Biochemist: How does a binder grip a surface that is mostly loop, where acidic and basic side chains mingle with prolines and exposed backbone?

Structural biologist: That is the problem posed by this site on a nitroreductase family protein from Candidatus Methanomassiliicoccus intestinalis. All structures and binding effects here are computed, not measured.

Biochemist: The target sequence is: MEVSTAIANRRSVRKYKPEQISKADMSKILEAARLSPSARNDQARKLIVITDKKIKLEMVAACKNQSFVKECGAVLIAVHNPEKRWSAEDCVIMLDHITLQAEELGMGTCWIGAFEEDKVKEVAKIPADMRVALCMTIGYPDESPAARPRKDLDEIVCWEKYQ

The starting minibinder, our first template, is: SSERARRLRRTLREIKSYAADPRRRLRRSKRKRAAVSDPSSWDAIIHNLNIANRRAEIERAKAHARAVRARLREVMAANGEDPSGVTDGDI

Structure prediction before any mutation:
Amino acid sequence: MEVSTAIANRRSVRKYKPEQISKADMSKILEAARLSPSARNDQARKLIVITDKKIKLEMVAACKNQSFVKECGAVLIAVHNPEKRWSAEDCVIMLDHITLQAEELGMGTCWIGAFEEDKVKEVAKIPADMRVALCMTIGYPDESPAARPRKDLDEIVCWEKYQ
Amino acid sequence: SSERARRLRRTLREIKSYAADPRRRLRRSKRKRAAVSDPSSWDAIIHNLNIANRRAEIERAKAHARAVRARLREVMAANGEDPSGVTDGDI
């Protein structure tokens, strides 16, 4: 799949088939995460992959009772060391690489920004000195959402100065 | 199942609702392009890119709707329903 096609087709998927994510597909998702760039190549990030049904149920409450969290193939948690200046941005890049790789595999994803960090850390045993950047659901889609509107290029691109 | 068919019909409505935006923006971008006399300027290049992108978005929405209609016909047939009422209507 062309990168441009993956960028154009990616959607927020909130309905998932019950099938487990295959080891082959998960391996490709994990490789996309591993290859993501980071500031100074610090790689001050960690990905927690939750496939267990009981733990996914605990994550529903941590993600403000969003029920698609229990229905997905896996919940991903991007964790970073906040002592590294750019570690939160590194997590966002890692997760975005995952969304594009997921498109190539016929998988769907949804970003989760609405979560209670302390509850996420409790569920996933994340140390007190680490931060949760974002969560994400991933799995085989049971919906095909319509595209969302995008602004024109001249609304988001400036030349030489802010305009 | 009837729930799957209902979800597919909802998706078709969402695609149709979406498609109005790139159509409106395509018309606007054509007007903006026509107002720029120098075809080598960045303004002209950006408006041409906007035009091309909106055309591509419209074609992708049409292709998506065709795929959803094909799937809906399959689900209706599996339910014992007559799929001939699912037409290639405008989006």

Each step edits the template, the best design so far. What does L49K do?

Structural biologist: It ranks worse. Binder position 49, in helix 2, trades a hydrophobic side chain for a charged one, but neither design docks reliably, so contacts cannot explain the drop.

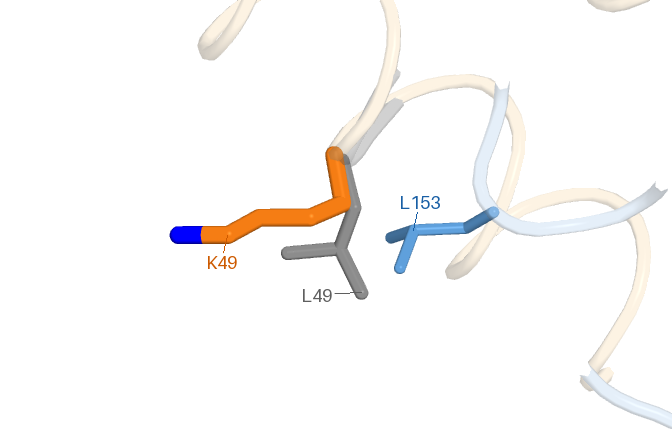
L49K near target Leu153, with the old side chain gray, the new one orange and target residues blue. Each close-up shows one of several predicted models, with close polar atoms joined by dashes; the description keeps to bonds found in a majority of the models.

Biochemist: What about T11Q, N50R, R54L and H64R together?

Structural biologist: The set is predicted to be deleterious. The binder's placement stays uncertain, and no single edit can be blamed.

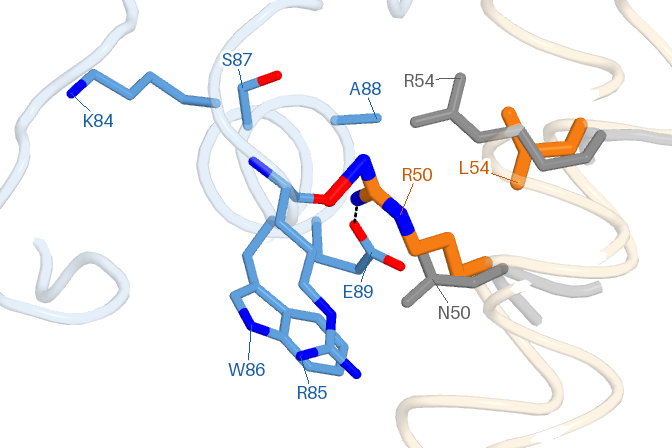
N50R and R54L near target Lys84 to Glu89, with the old binder laid onto the new pose.

Biochemist: And W42Y?

Structural biologist: It is predicted to be neutral. Helix 2 gets a smaller aromatic ring, still without a dependable binding mode.

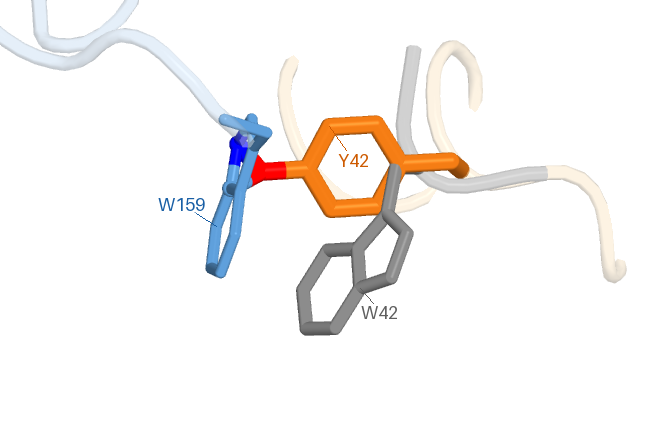
W42Y near target Trp159.

Biochemist: What happens with D21W?

Structural biologist: The modelled interaction gets stronger, and a defined pose emerges. Binder Trp21, in helix 1, lies against target Pro149 and Arg150 and hydrogen-bonds to the Arg150 backbone. Aromatic rings pair well with proline, so the indole probably supplies an anchor that aspartate cannot. This becomes the template.

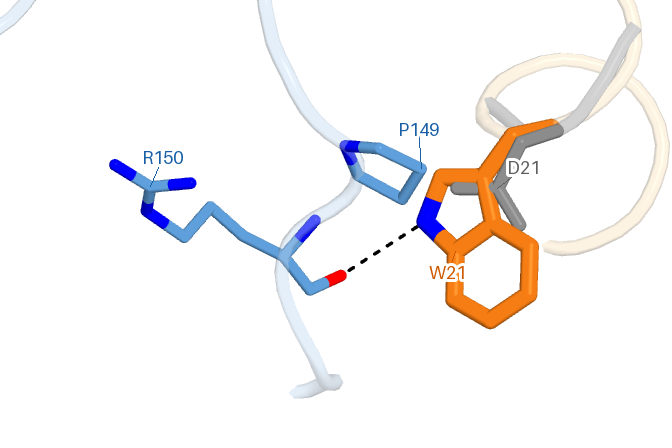
D21W with target Pro149 and Arg150.

Biochemist: How do R28Q, I46V, N50D and R54Y fare?

Structural biologist: They rank far worse, and the pose becomes unreliable. In the template, binder Arg28 grazes target Asp152 and Glu155, and Ile46 rests against target Asp154. Binder Asn50 hydrogen-bonds to target Asp154 and the Leu153 backbone, while Arg54 bonds to the Arg150 backbone and pairs with Asp152. Removing positive charges and adding a carboxylate beside this acidic patch plausibly hurts, though the edits cannot be separated.

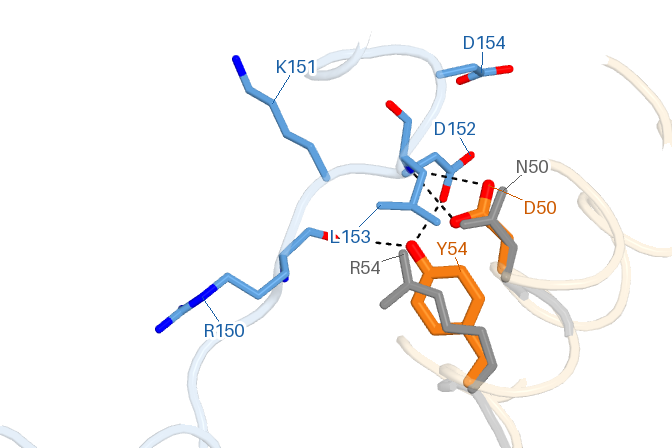
N50D and R54Y with target Arg150 to Asp154.

Biochemist: What does L49M do?

Structural biologist: The ranking hardly moves. Binder Met49 nestles against target Leu153 as leucine does, suggesting that either hydrophobic side chain serves. The template keeps leucine.

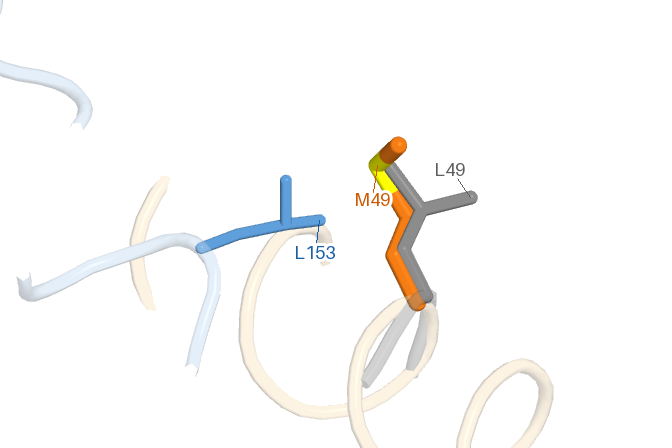
L49M with target Leu153.

Biochemist: And P22V?

Structural biologist: Predicted binding is about the same. Neither residue at this helix 1 position keeps contact with the target. Binder Tyr18 loses its contact with target Pro149, and Trp21 its backbone hydrogen bond, at no evident cost. The template is unchanged.

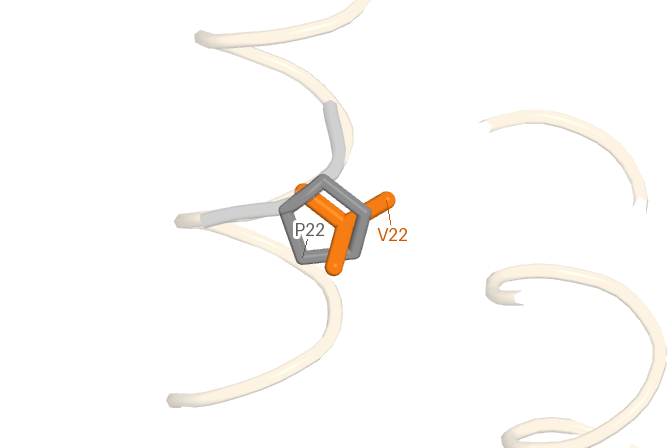
P22V, with no target residue close enough to draw.

Biochemist: What comes of R4L, R9Q, T11N and S29N, all in helix 1?

Structural biologist: They are predicted to strengthen binding, and all enter the template. Binder Asn11 sits against target Ser144 and hydrogen-bonds to its backbone, where threonine only brushes it. Binder Asn29 likewise turns serine's slight contact with target Asp152 into a hydrogen bond. Binder Leu4 replaces a salt bridge to target Asp142 with packing, position 9 stays out of contact, and His64 stops packing against Ser144. The amides' longer reach may help, but the credit belongs to the group.

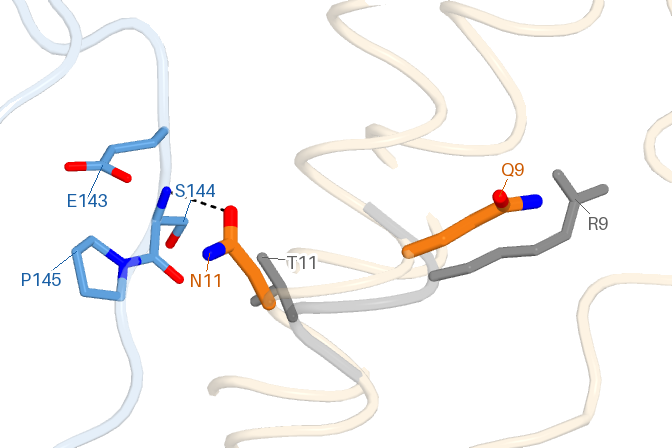
T11N and R9Q with target Glu143, Ser144 and Pro145.

Biochemist: What about V68L?

Structural biologist: By the model, it is less likely to bind. Binder Leu68, in helix 2, makes fuller contact with target Ser144 than valine does, but binder Arg71 comes close to target Lys17. Repulsion might offset the packing, though that is uncertain.

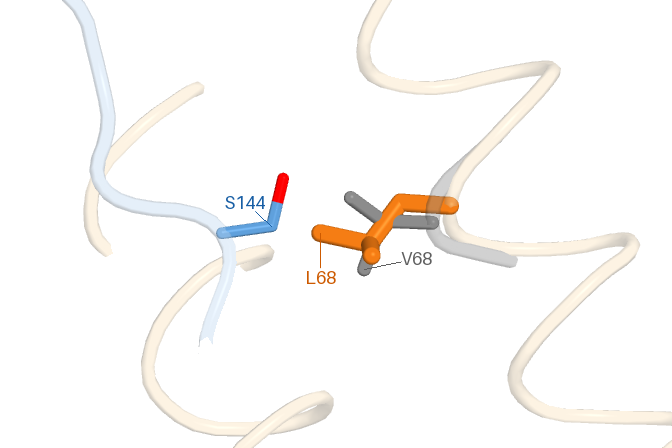
V68L with target Ser144.

Biochemist: And N53E?

Structural biologist: The modelled interaction gets weaker. Binder Asn53, in helix 2, just reaches target Leu153, whereas glutamate makes no lasting contact. So small a loss explains little, but added negative charge may be unwelcome near the acidic patch.

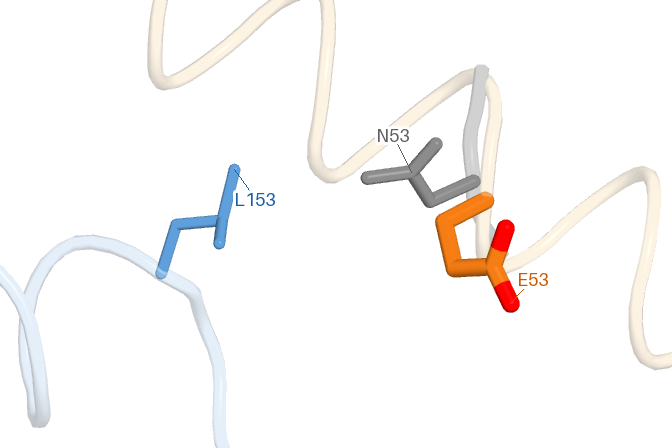
N53E with target Leu153.

Biochemist: How does W42Y fare on the present template?

Structural biologist: Here it is predicted to be beneficial, and it is kept. The contacts do not show why. Binder Tyr42 lacks tryptophan's packing against target Trp159, and binder Lys32 loses its salt bridge to target Asp154. Binder Arg71 also approaches target Lys17, so that pairing alone need not spoil a design. An edit's effect can evidently depend on its background.

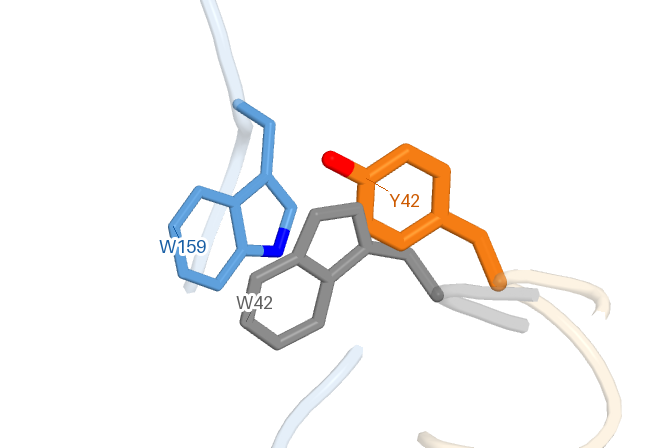
W42Y with target Trp159.

Biochemist: What do E14H, I15F, N29H and H64Y do?

Structural biologist: They are predicted to weaken binding greatly, leaving no trustworthy pose. In the template, binder Glu14 skims target Pro145 and Ala146, Ile15 fits against Ala146, Asn29 hydrogen-bonds to Asp152, and His64 to Ser144. Bulkier rings may crowd the loop or disturb those bonds, but no edit is isolated.

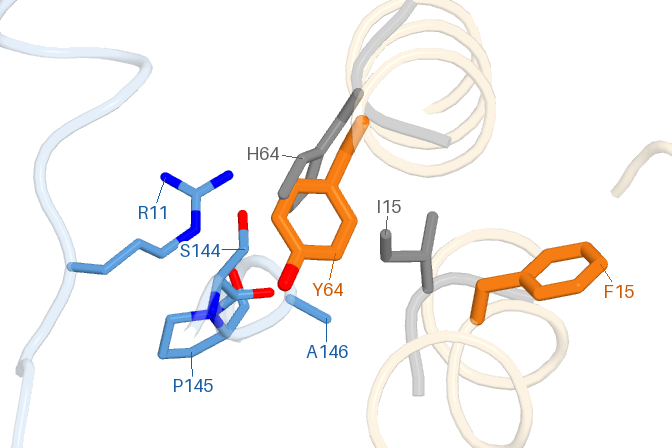
H64Y and I15F near target Arg11, Ser144, Pro145 and Ala146, with the variant laid onto the template's pose.

Biochemist: And Y18I, R25K and N29Y?

Structural biologist: That combination ranks far worse. Binder Tyr18 covers target Ala147 and Arg148, whereas isoleucine only grazes Ala146 and Ala147. Binder Arg25 bridges target Asp152 and Glu155, but lysine holds only Asp152. Binder Tyr29 keeps the hydrogen bond to Asp152 and adds packing, yet Asn50 loses its contacts with Asp152 and the Leu153 backbone, and Trp21 its backbone bond. The damage may be cumulative.

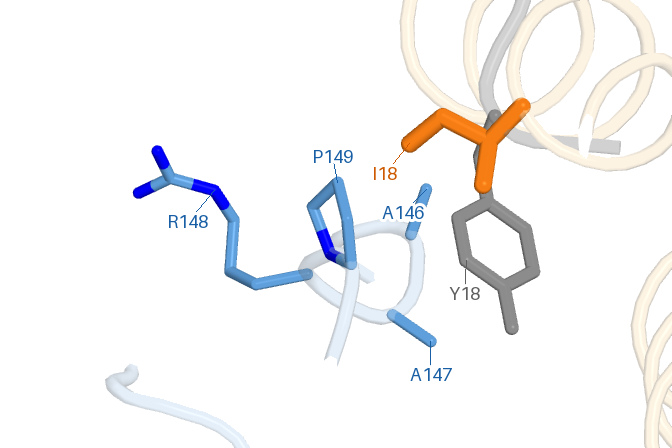
Y18I with target Ala146 to Pro149.

Biochemist: What about R54E alone?

Structural biologist: The modelled interaction gets much weaker, and the binder no longer docks convincingly. Binder Arg54 donates a hydrogen bond to the target Arg150 backbone and forms a salt bridge with Asp152. Glutamate can do neither and probably repels Asp152.

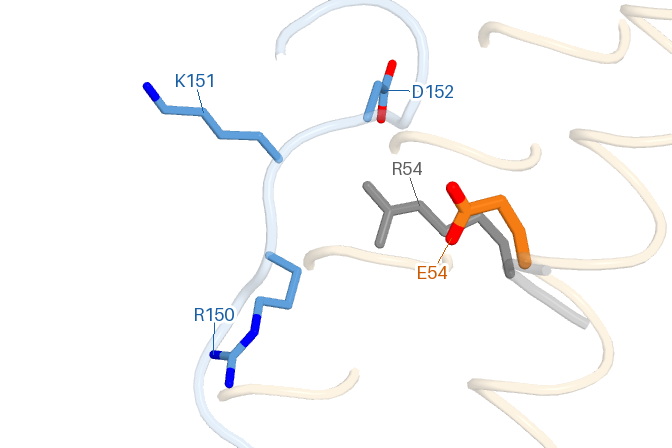
R54E with target Arg150, Lys151 and Asp152.

Biochemist: And N79D?

Structural biologist: It is predicted to be neutral and is not kept. Binder position 79, in helix 2, stays clear of the target with either residue, which probably makes the charge harmless.

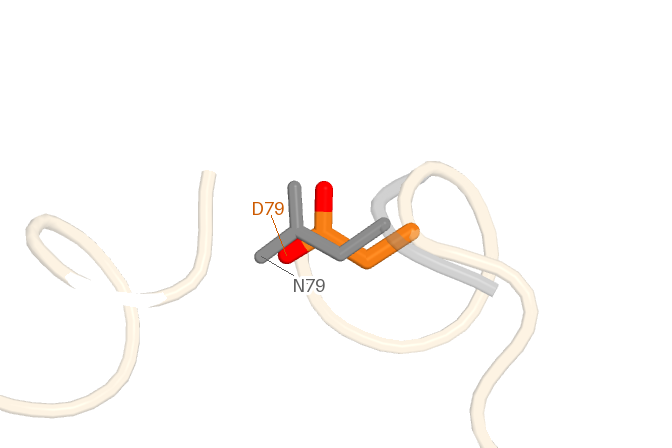
N79D, with no target residue close enough to draw.

Biochemist: What happens with P22V, R28K and I45T?

Structural biologist: The design ranks better and becomes the template, though the contacts offer no explanation. Binder positions 22 and 45 remain off the interface, Lys28 gives up arginine's salt bridge to target Asp152, and Trp21 loses its backbone hydrogen bond. Neither interaction appears essential.

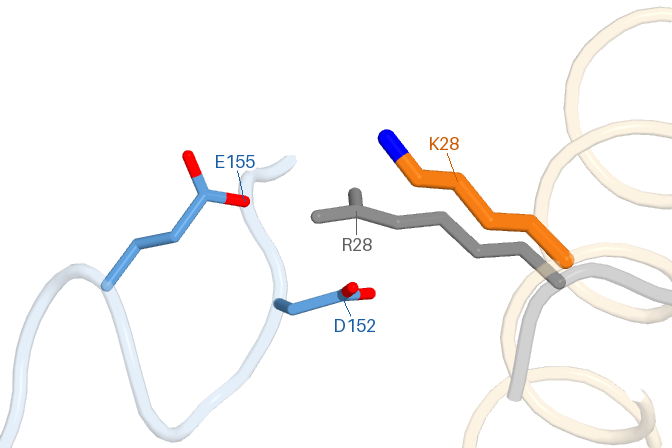
R28K with target Asp152 and Glu155.

Biochemist: And N11V?

Structural biologist: It is far less likely to bind, by the model. Binder Val11 cannot make asparagine's hydrogen bond to the target Ser144 backbone and scarcely reaches that residue. Binder Leu4 also leaves target Asp142, while Arg71 moves away from Lys17. The amide probably pins this end of helix 1 to the loop.

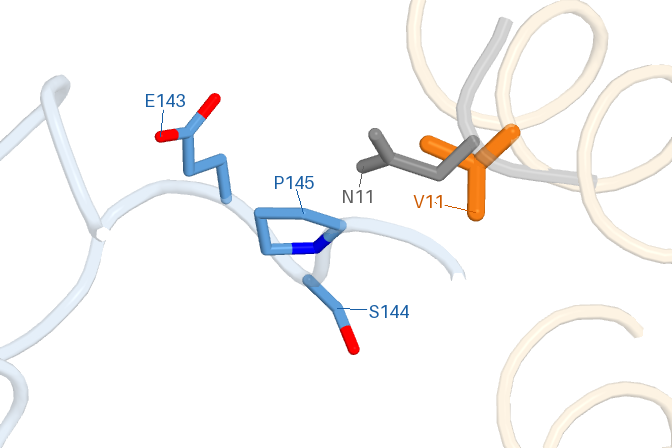
N11V with target Glu143, Ser144 and Pro145.

Biochemist: Which design is best overall?

Structural biologist: The one carrying R4L, R9Q, T11N, D21W, P22V, R28K, S29N, W42Y and I45T. It ranks far better than the start, with a well-defined predicted interface. Its sequence is: SSELARRLQRNLREIKSYAAWVRRRLRKNKRKRAAVSDPSSYDATIHNLNIANRRAEIERAKAHARAVRARLREVMAANGEDPSGVTDGDI

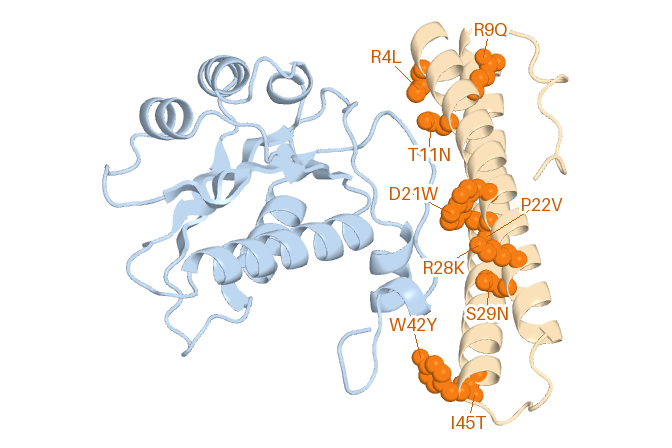
The final complex, target pale blue and binder pale orange, with side chains that differ from the start as orange spheres.

Biochemist: What does this target want from a binder?

Structural biologist: The predictions favor a helix 1 that follows the target loop. Binder Leu4 and Arg7 meet Asp142, Asn11 bonds to the Ser144 backbone, Ile15 covers Ala146, and aromatic Tyr18 and Trp21 lie along Ala147 to Pro149. The target's acidic patch at Asp152, Asp154 and Glu155 suits positive charges and amides, supplied by binder Arg25, Arg54, Asn29 and Asn50. In helix 2, binder Ile46 packs against target Asp154, leucine or methionine at 49 suits Leu153, and Tyr42 regains contact with Trp159 in the final model.

Single edits give the firmest support for tryptophan at binder position 21, asparagine at 11 and arginine at 54. The predictions argue against glutamate at 53 or 54, valine at 11, leucine at 68 and, less certainly, lysine at 49 or adding several bulky rings to the interface at once.